# Designing a nanobody against isochorismate-pyruvate lyase

The target is isochorismate-pyruvate lyase from Ruminiclostridium, and the sequence used here may be one domain of the protein. The binding site is mostly helical and mixes charged and hydrophobic side chains.

Target sequence: MKEELEAVRAEIDNIDNIIVDSLVKRINCVLKVVKYKTSEEDVIGCDRVKIVLDKVRNKAIEAGGHEEMIVEIYKQIIDVLTDMQLEILRSRNE

Starting nanobody (VHH): QVQLVESGGGLVQPGGSLRLSCAASGIISDVNFVGWYRQAPGKQRELVARSTRFVPPTYADSVKGRFTISRDNDKSTVYLQMNSLKPEDTAVYYCNIETRRPFSSEYDNSWGQGTQVTVSS

Predicted starting complex, target first:
């Protein structure tokens, strides 16, 4: 039982390597995108957010489910990266 | 609404140091912008220092290298370390917090009442 729990935790650790690597890559892409944005309206991008959330919902469905949970996680990813972009924009305009 | 109370102001000689504190009534770890502003008599309020969540702090040119903004999220407190003070730094210093609601373009702003800093011989 303890060995089985440790094995599952090790599997989670391996998955976390992939998740973290991908998130770092995503953050770096957003850092490139923010260079083309000149207003807070550009950064907030409500229409773009809806498109991204629809895409990740479909990706989760194709990957085997949990789409509602994946969408909730992605809302947080998007909102945190929106905050980062707003910070960059404001420092650039001052 | 987060309430802010500044402290640590006072009278100091040129070249001296002061540390301003801003105690917040709520959690500040996810606040978008934390700032110190100052207003001298007859002048408009100006940004002194701003701290954010993800990028380095911003400082007014007149205080770069002398002032440092920091925060202690566990104590819900924001600090301004002011070194090498000059008479030109004399002003009322105000703490400010801006919080954006998720997926919104609107910010909630909170201001403290201010603390007087006087740099004089």

Numbering runs sequentially along each chain rather than following an antibody scheme. At the start, the binder's CDR2 lies against target residues from V80 to E94, CDR1 meets target D83, E87 and R90, and CDR3 extends from target K75 to R90.

All structures and all shifts in binding are computed, and none has been checked by measurement. Each candidate is compared with the working design, the best so far, and its changes are carried forward only if it is predicted to bind better.

## F103→L

If F103→L is built into the binder's CDR3, the target is predicted to find it much the same partner. Leucine keeps phenylalanine's contacts with target K75 and D79, including the backbone hydrogen bond to D79, and adds I78. Either hydrophobic side chain seems to serve in this setting, and F103 stays.

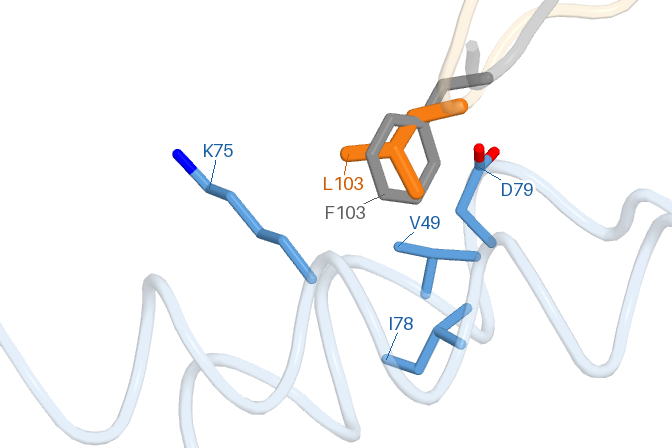
F103→L beside target V49, K75, I78 and D79, with the old side chain in gray, the new one in orange and target residues in blue. Throughout, dashed lines are the polar contacts of just the one model drawn; only those that persist from model to model count as bonds in the text.

## T52→K

T52→K, placed in CDR2 of the working design, leaves predicted binding about where it was. Lysine gives up threonine's hydrogen bond to target E87 but reaches further, forming a hydrogen bond to S91 and a salt bridge with E94. The gains and the loss may cancel.

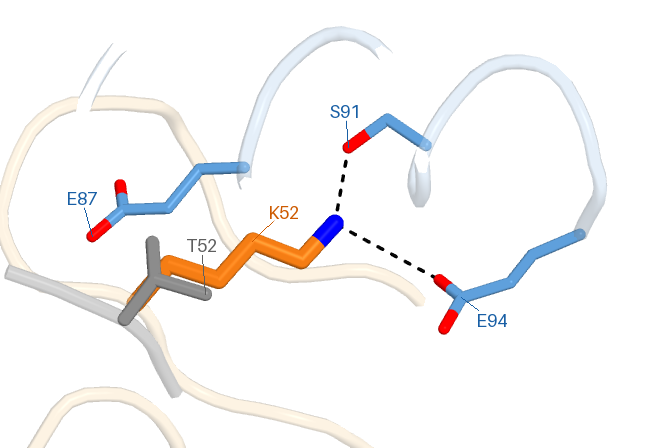
T52→K with target E87, S91 and E94.

## T58→V

All told, the T58→V variant is expected to bind about as well as the working design. This CDR2 threonine only grazes target S91 and E94, while the similarly sized valine rests against S91. A contact so peripheral probably counts for little.

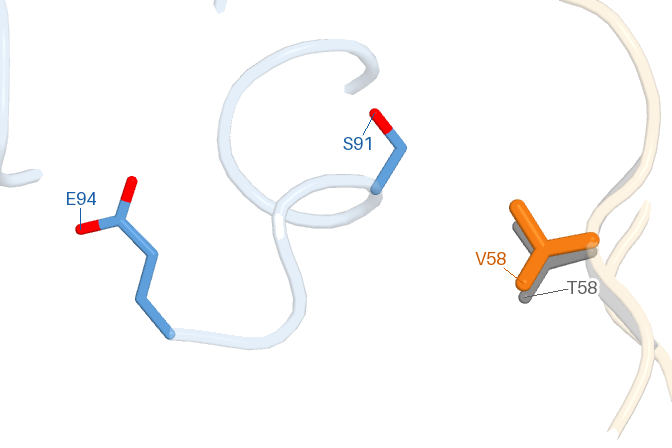
T58→V with target S91 and E94.

## E98→G and R100→L

In the predictions, E98→G with R100→L appears to compromise binding severely. In CDR3, E98 forms a salt bridge with target R90, while R100 pairs with target D79 and D83 and hydrogen-bonds to the D79 backbone. Glycine and leucine can supply none of these side-chain bonds, and the variant has no reliable modelled position on the target. Lost charge pairing is a likely cause, though the two changes cannot be separated.

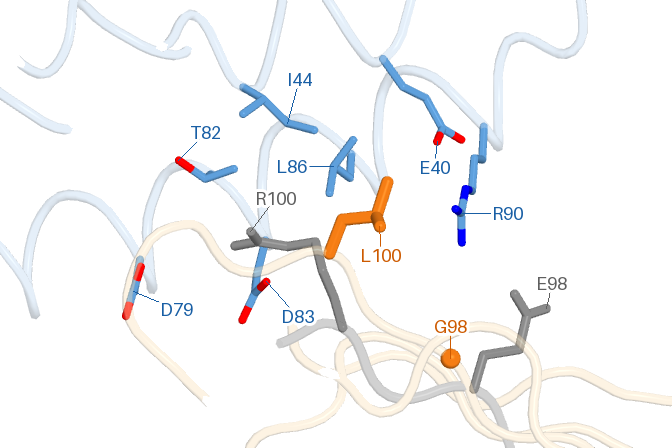
E98→G and R100→L with target residues including D79, D83, L86 and R90.

## F54→K and R100→L

With F54→K and R100→L engineered in, the binder is predicted to be a far looser partner. Again, no dependable arrangement of the complex emerges. F54 in CDR2 normally covers target V80, D83, M84 and E87, a partly hydrophobic patch that should suit a ring better than a charged lysine. Both this candidate and the previous one lack R100, which casts suspicion on that loss without isolating it.

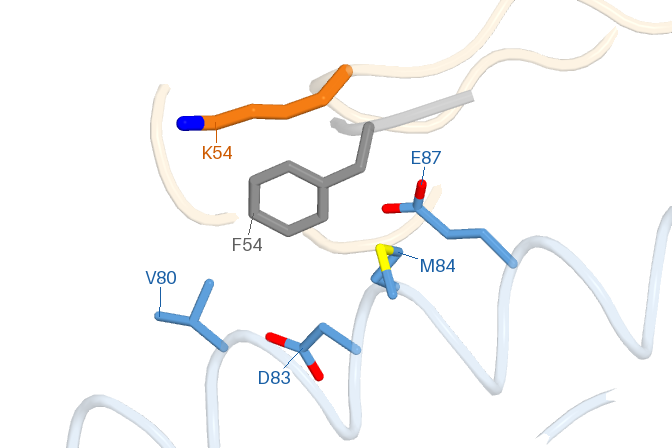
F54→K, with the variant laid onto the earlier design's pose, near target V80, D83, M84 and E87.

## V55→R and P102→F

Placing V55→R and P102→F in the working design shifts predicted binding favorably. In CDR2, arginine keeps valine's contacts with target E87 and I88, along with the backbone hydrogen bond to E87, and extends to M84. In CDR3, proline only brushes target D79, whereas phenylalanine lies across K75, Q76 and D79. Both larger side chains cover more of the helix, so either could be responsible, and both are carried forward.

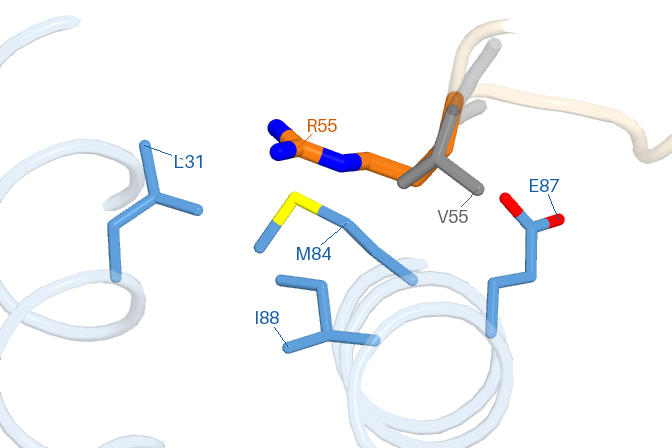
V55→R with target L31, M84, E87 and I88.

## S104→N

Overall, the S104→N variant is computed to bind more weakly. Neither serine nor asparagine does more than skim target I44, so local contacts do not explain the result. Elsewhere, binder N32 switches its hydrogen bond from target D83 to E87, T52 loses its bond to E87, and R100 loses its bond to the D79 backbone. The effect may be indirect, through the shape of CDR3.

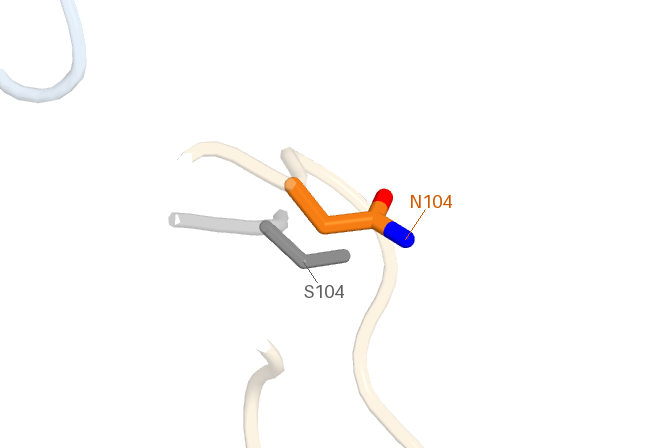
S104→N, with no target residue close enough to be drawn.

## F103→L with R55 and F102 present

By the calculations, F103→L appears to boost binding. Leucine trades phenylalanine's contact with target V49 for one with I78, and keeps K75 and the backbone hydrogen bond to D79. Binder R100 also gains contact with target T82, and F33 with L86. The same change was neutral earlier, so the smaller side chain may fit better now that a bulky F102 is next door. L103 joins the working design.

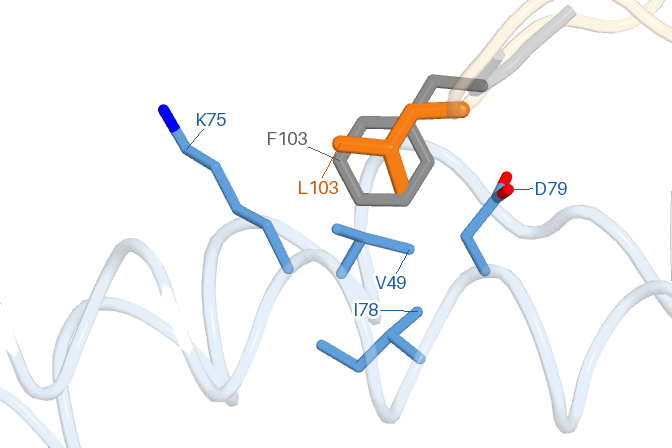
F103→L with target V49, K75, I78 and D79.

## N32→S, R100→K and F102→S

If N32→S, R100→K and F102→S are introduced together, the target is expected to find the binder a looser partner. In CDR1, serine hydrogen-bonds to target E87, whereas asparagine bonded to D83. Lysine keeps the salt bridges with target D79 and D83 but loses arginine's bond to the D79 backbone and its contact with T82. S102 gives up the ring's coverage of target K75 and Q76, and binder L103 lets go of D79. A weaker hold around D79 is a plausible cause, but no single change can be blamed.

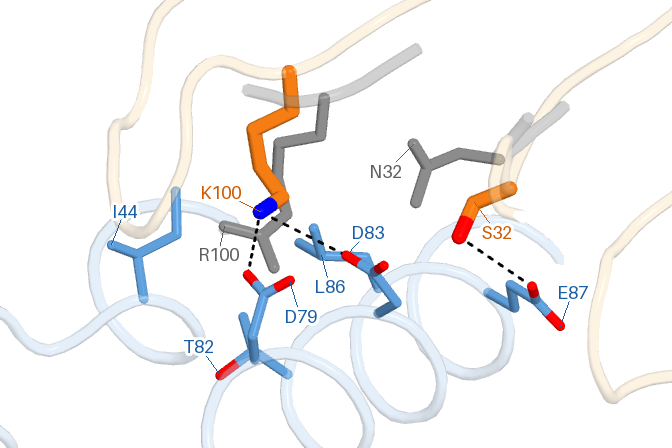
R100→K and N32→S with target residues including D79, T82, D83, L86 and E87.

## Y107→W

Y107→W, set into CDR3 of the working design, moves predicted binding in a favorable direction. Tyrosine sits just at the edge of target E40, L86 and R90. Tryptophan hydrogen-bonds to E40 and settles against L86, which binder F33 no longer touches. A larger ring with its own hydrogen-bond donor seems well matched to a spot flanked by an acid and a leucine. W107 is kept.

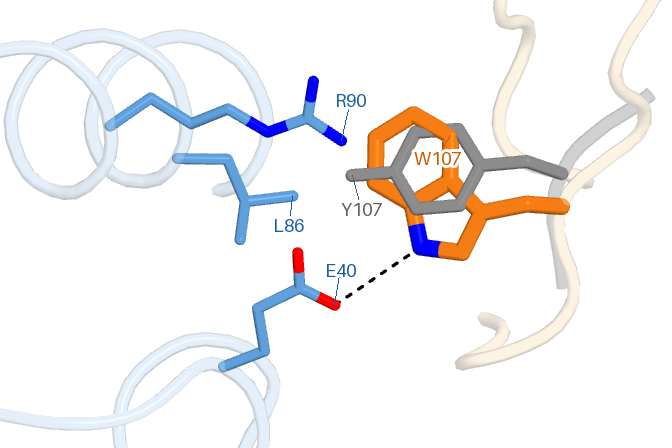
Y107→W with target E40, L86 and R90.

## T52→K with R55, F102, L103 and W107 present

On balance, the T52→K variant is predicted to bind much as the working design does. Lysine again replaces a hydrogen bond to target E87 with one to S91, this time without a salt bridge to E94. The exchange looks roughly even, and T52 stays.

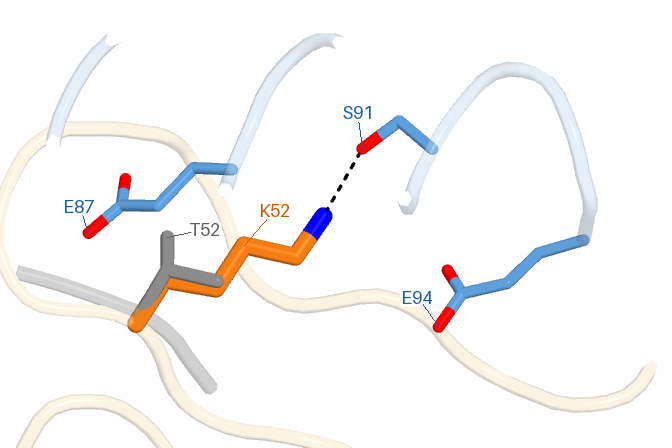
T52→K with target E87, S91 and E94.

## L103→I

In the modelling, L103→I appears to weaken binding sharply. Isoleucine touches only target V49, losing leucine's contacts with K75, I78 and D79 and the backbone hydrogen bond. The two residues are equally large and similarly hydrophobic, so shape is the likely issue. Isoleucine branches right beside the backbone, which may keep the loop from seating.

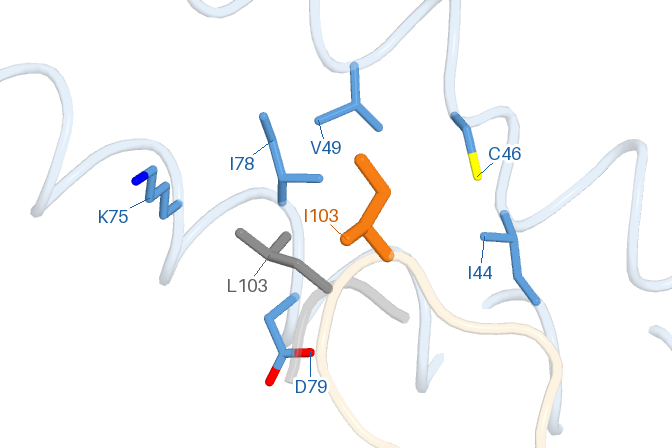
L103→I with target residues including V49, K75, I78 and D79.

## F33→Y, S105→G and W107→F

Should F33→Y, S105→G and W107→F be built in, the binder is predicted to become a looser partner. Tyrosine in CDR1 preserves the contacts with target E87 and R90, and position 105 remains marginal to target I44. Phenylalanine at 107 cannot hydrogen-bond to target E40 and only grazes L86, which binder R100 also loses. This fits the earlier gain from tryptophan, although the other changes may contribute.

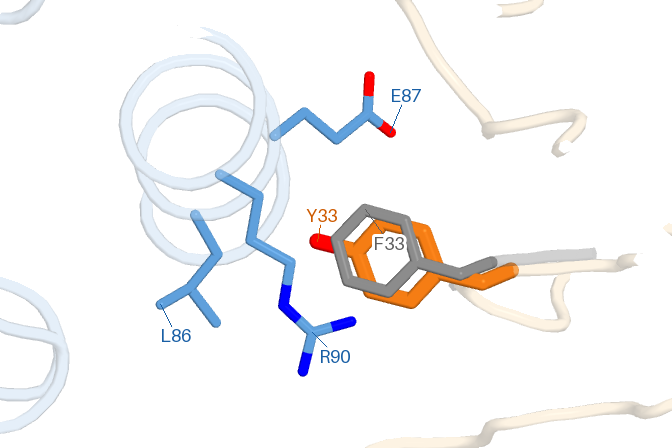
F33→Y with target L86, E87 and R90.

## L103→N

L103→N, placed in the working design, shifts computed binding strongly for the worse. Asparagine leaves target K75, I78 and D79 for C46 and V49. Its own backbone bond to target D79 disappears, as does the bond from binder R100 to the D79 backbone. Asparagine resembles leucine in outline but is polar, which suggests that this spot needs hydrophobicity as well as shape.

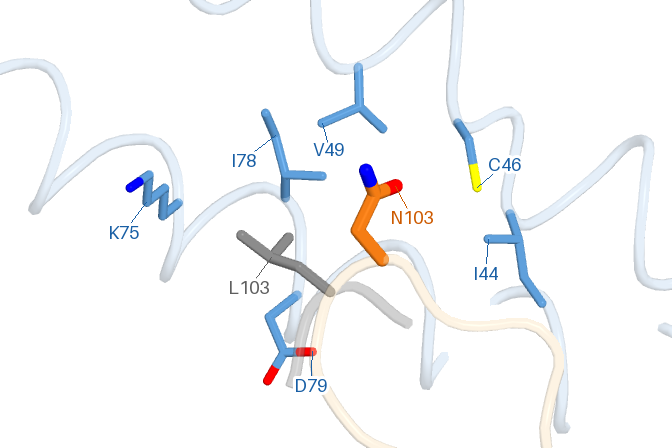
L103→N with target residues including C46, V49, K75, I78 and D79.

## R50→Y, F54→Y and S105→R

Taken together, R50→Y, F54→Y and S105→R give a variant expected to bind far more weakly. Y50 in CDR2 removes a like-charge approach to target R90 but sacrifices the salt bridge with E94. Y54 keeps phenylalanine's contacts, and R105 gains a salt bridge with target E41 and contact with I44. Meanwhile, binder R100 loses its salt bridge and hydrogen bond to target D79. A new charge pair at the rim may be poor compensation for that disruption, whichever change causes it.

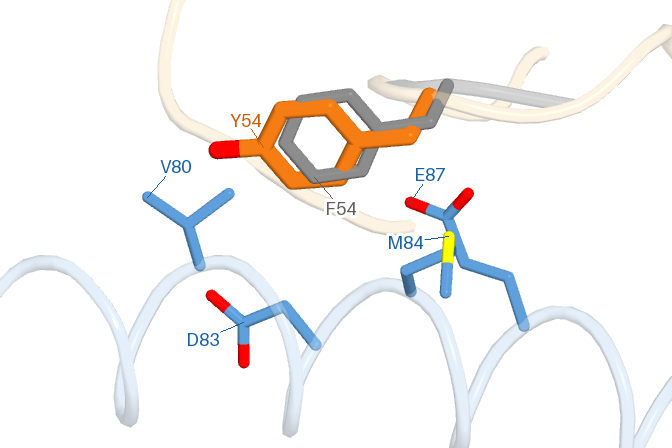
F54→Y with target V80, D83, M84 and E87.

## R53→N

According to the predictions, R53→N appears to undermine binding heavily. This CDR2 position keeps its backbone hydrogen bond to target E87, but the short, neutral asparagine cannot maintain arginine's salt bridge with D83. Binder R100 also loses its bond to the target D79 backbone, and F102 slips off Q76. Since this is a lone change, it is good evidence that the R53 side chain helps anchor the interface.

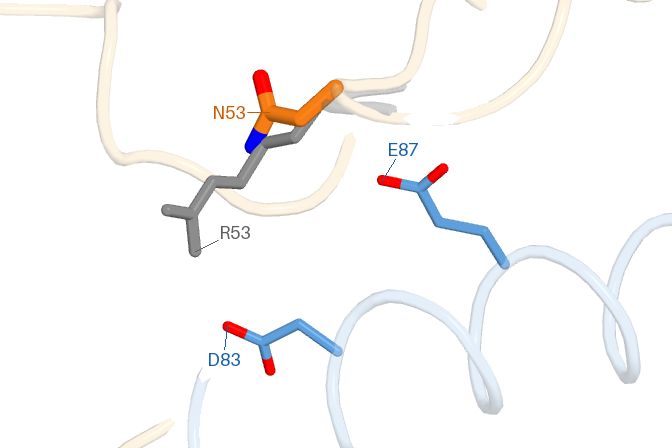
R53→N with target D83 and E87.

## V31→A, T52→K and P56→S

If V31→A, T52→K and P56→S go into the binder, the target is predicted to find it a tighter partner. K52 makes its familiar swap of a hydrogen bond from target E87 to S91, which was neutral twice on its own. Positions 31 in CDR1 and 56 in CDR2 have no lasting target contact before or after. The contacts therefore do not explain the gain, though altered loop flexibility might. All three changes are carried forward.

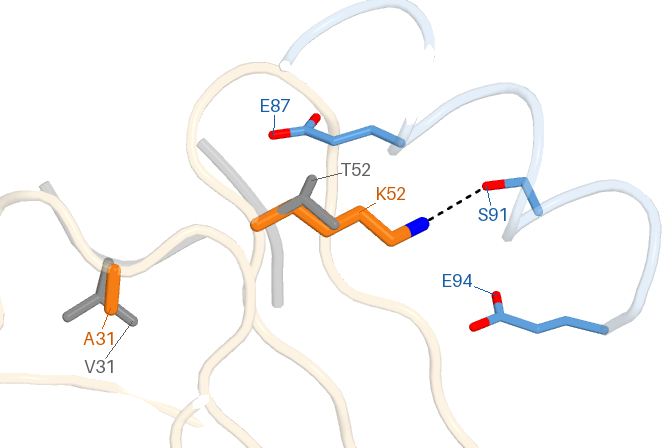
T52→K and V31→A, with target E87, S91 and E94.

## L103→K

Putting L103→K into the working design shifts predicted binding very unfavorably. Lysine only brushes target D79, with none of leucine's close contacts or its backbone hydrogen bond. The binder sits differently, and its K52 loses target E87 and S91. Despite the nearby acid, a positive charge seems ill suited to a spot lined by target I78 and K75.

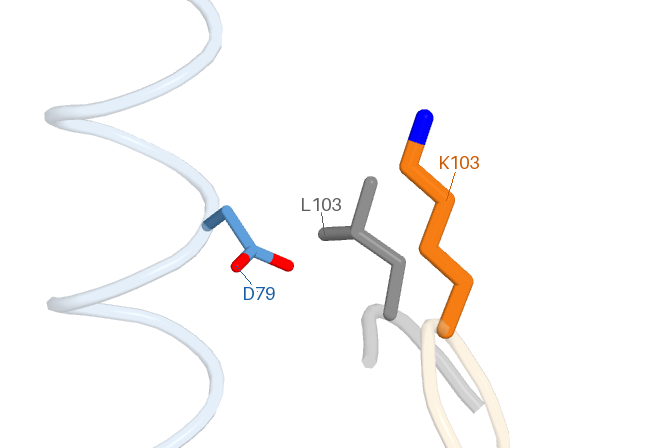
L103→K near target D79, with the old binder laid onto the new pose.

## L103→F and W107→Y

All told, the variant with L103→F and W107→Y is computed to bind far more weakly. These changes restore two starting residues. Phenylalanine keeps leucine's contacts and adds target V49 and L53, while tyrosine loses the hydrogen bond to target E40 and the close fit against L86. Their shares cannot be separated here, but each reverses a change that helped alone. Touching more residues need not mean a better fit.

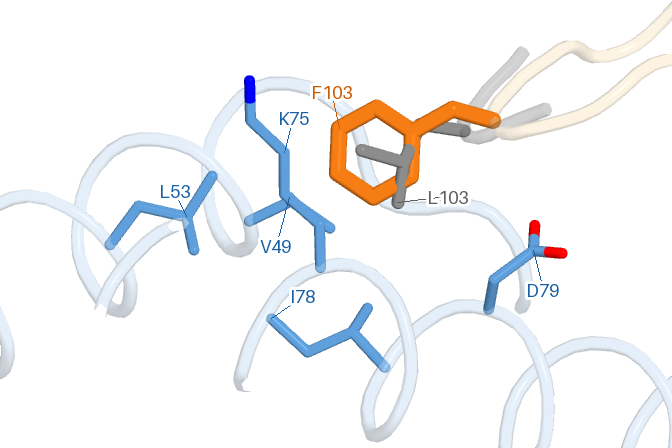
L103→F with target V49, L53, K75, I78 and D79.

## The resulting design

The best design overall carries V31→A, T52→K, V55→R, P56→S, P102→F, F103→L and Y107→W. It is predicted to bind far better than the starting nanobody, and its interface is modelled with confidence.

Final sequence: QVQLVESGGGLVQPGGSLRLSCAASGIISDANFVGWYRQAPGKQRELVARSKRFRSPTYADSVKGRFTISRDNDKSTVYLQMNSLKPEDTAVYYCNIETRRFLSSEWDNSWGQGTQVTVSS

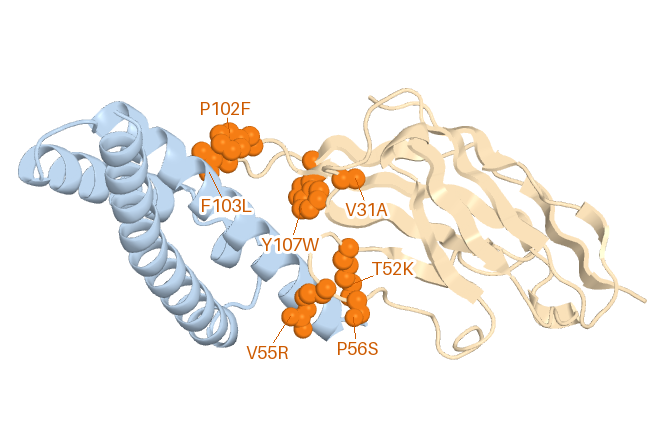
The whole final complex, with the target in pale blue, the binder in pale orange and side chains that differ from the start as orange spheres.

## What this target wants from a binder

The predictions favor a binder that grips the acidic stripe of target D79, D83 and E87 and covers the hydrophobic surface beside it. Arginine suits binder position 53, opposite target D83. It also appears to suit position 100, which bridges D79 and D83, although that position was never changed alone. The CDR2 backbone at 53 to 55 bonds to target E87, while binder E98 and R50 pair with target R90 and E94.

The clearest shape preference is at binder position 103, where leucine fits against target K75 and I78 with its backbone bonded to D79. Phenylalanine is tolerated in some backgrounds, but isoleucine, asparagine and lysine are strongly disfavored. Tryptophan is favored at 107, between target E40 and L86. Binder F54, R55 and F102 cover the helix in the best design, though their support comes only from combined changes.

The predictions argue against removing the arginines that face the target's aspartates, shrinking the ring at 107, or making changes that loosen CDR3 from target D79, even from a seemingly idle position such as 104. New contacts at the rim, such as those from binder positions 52 and 58, offer little predicted benefit on their own.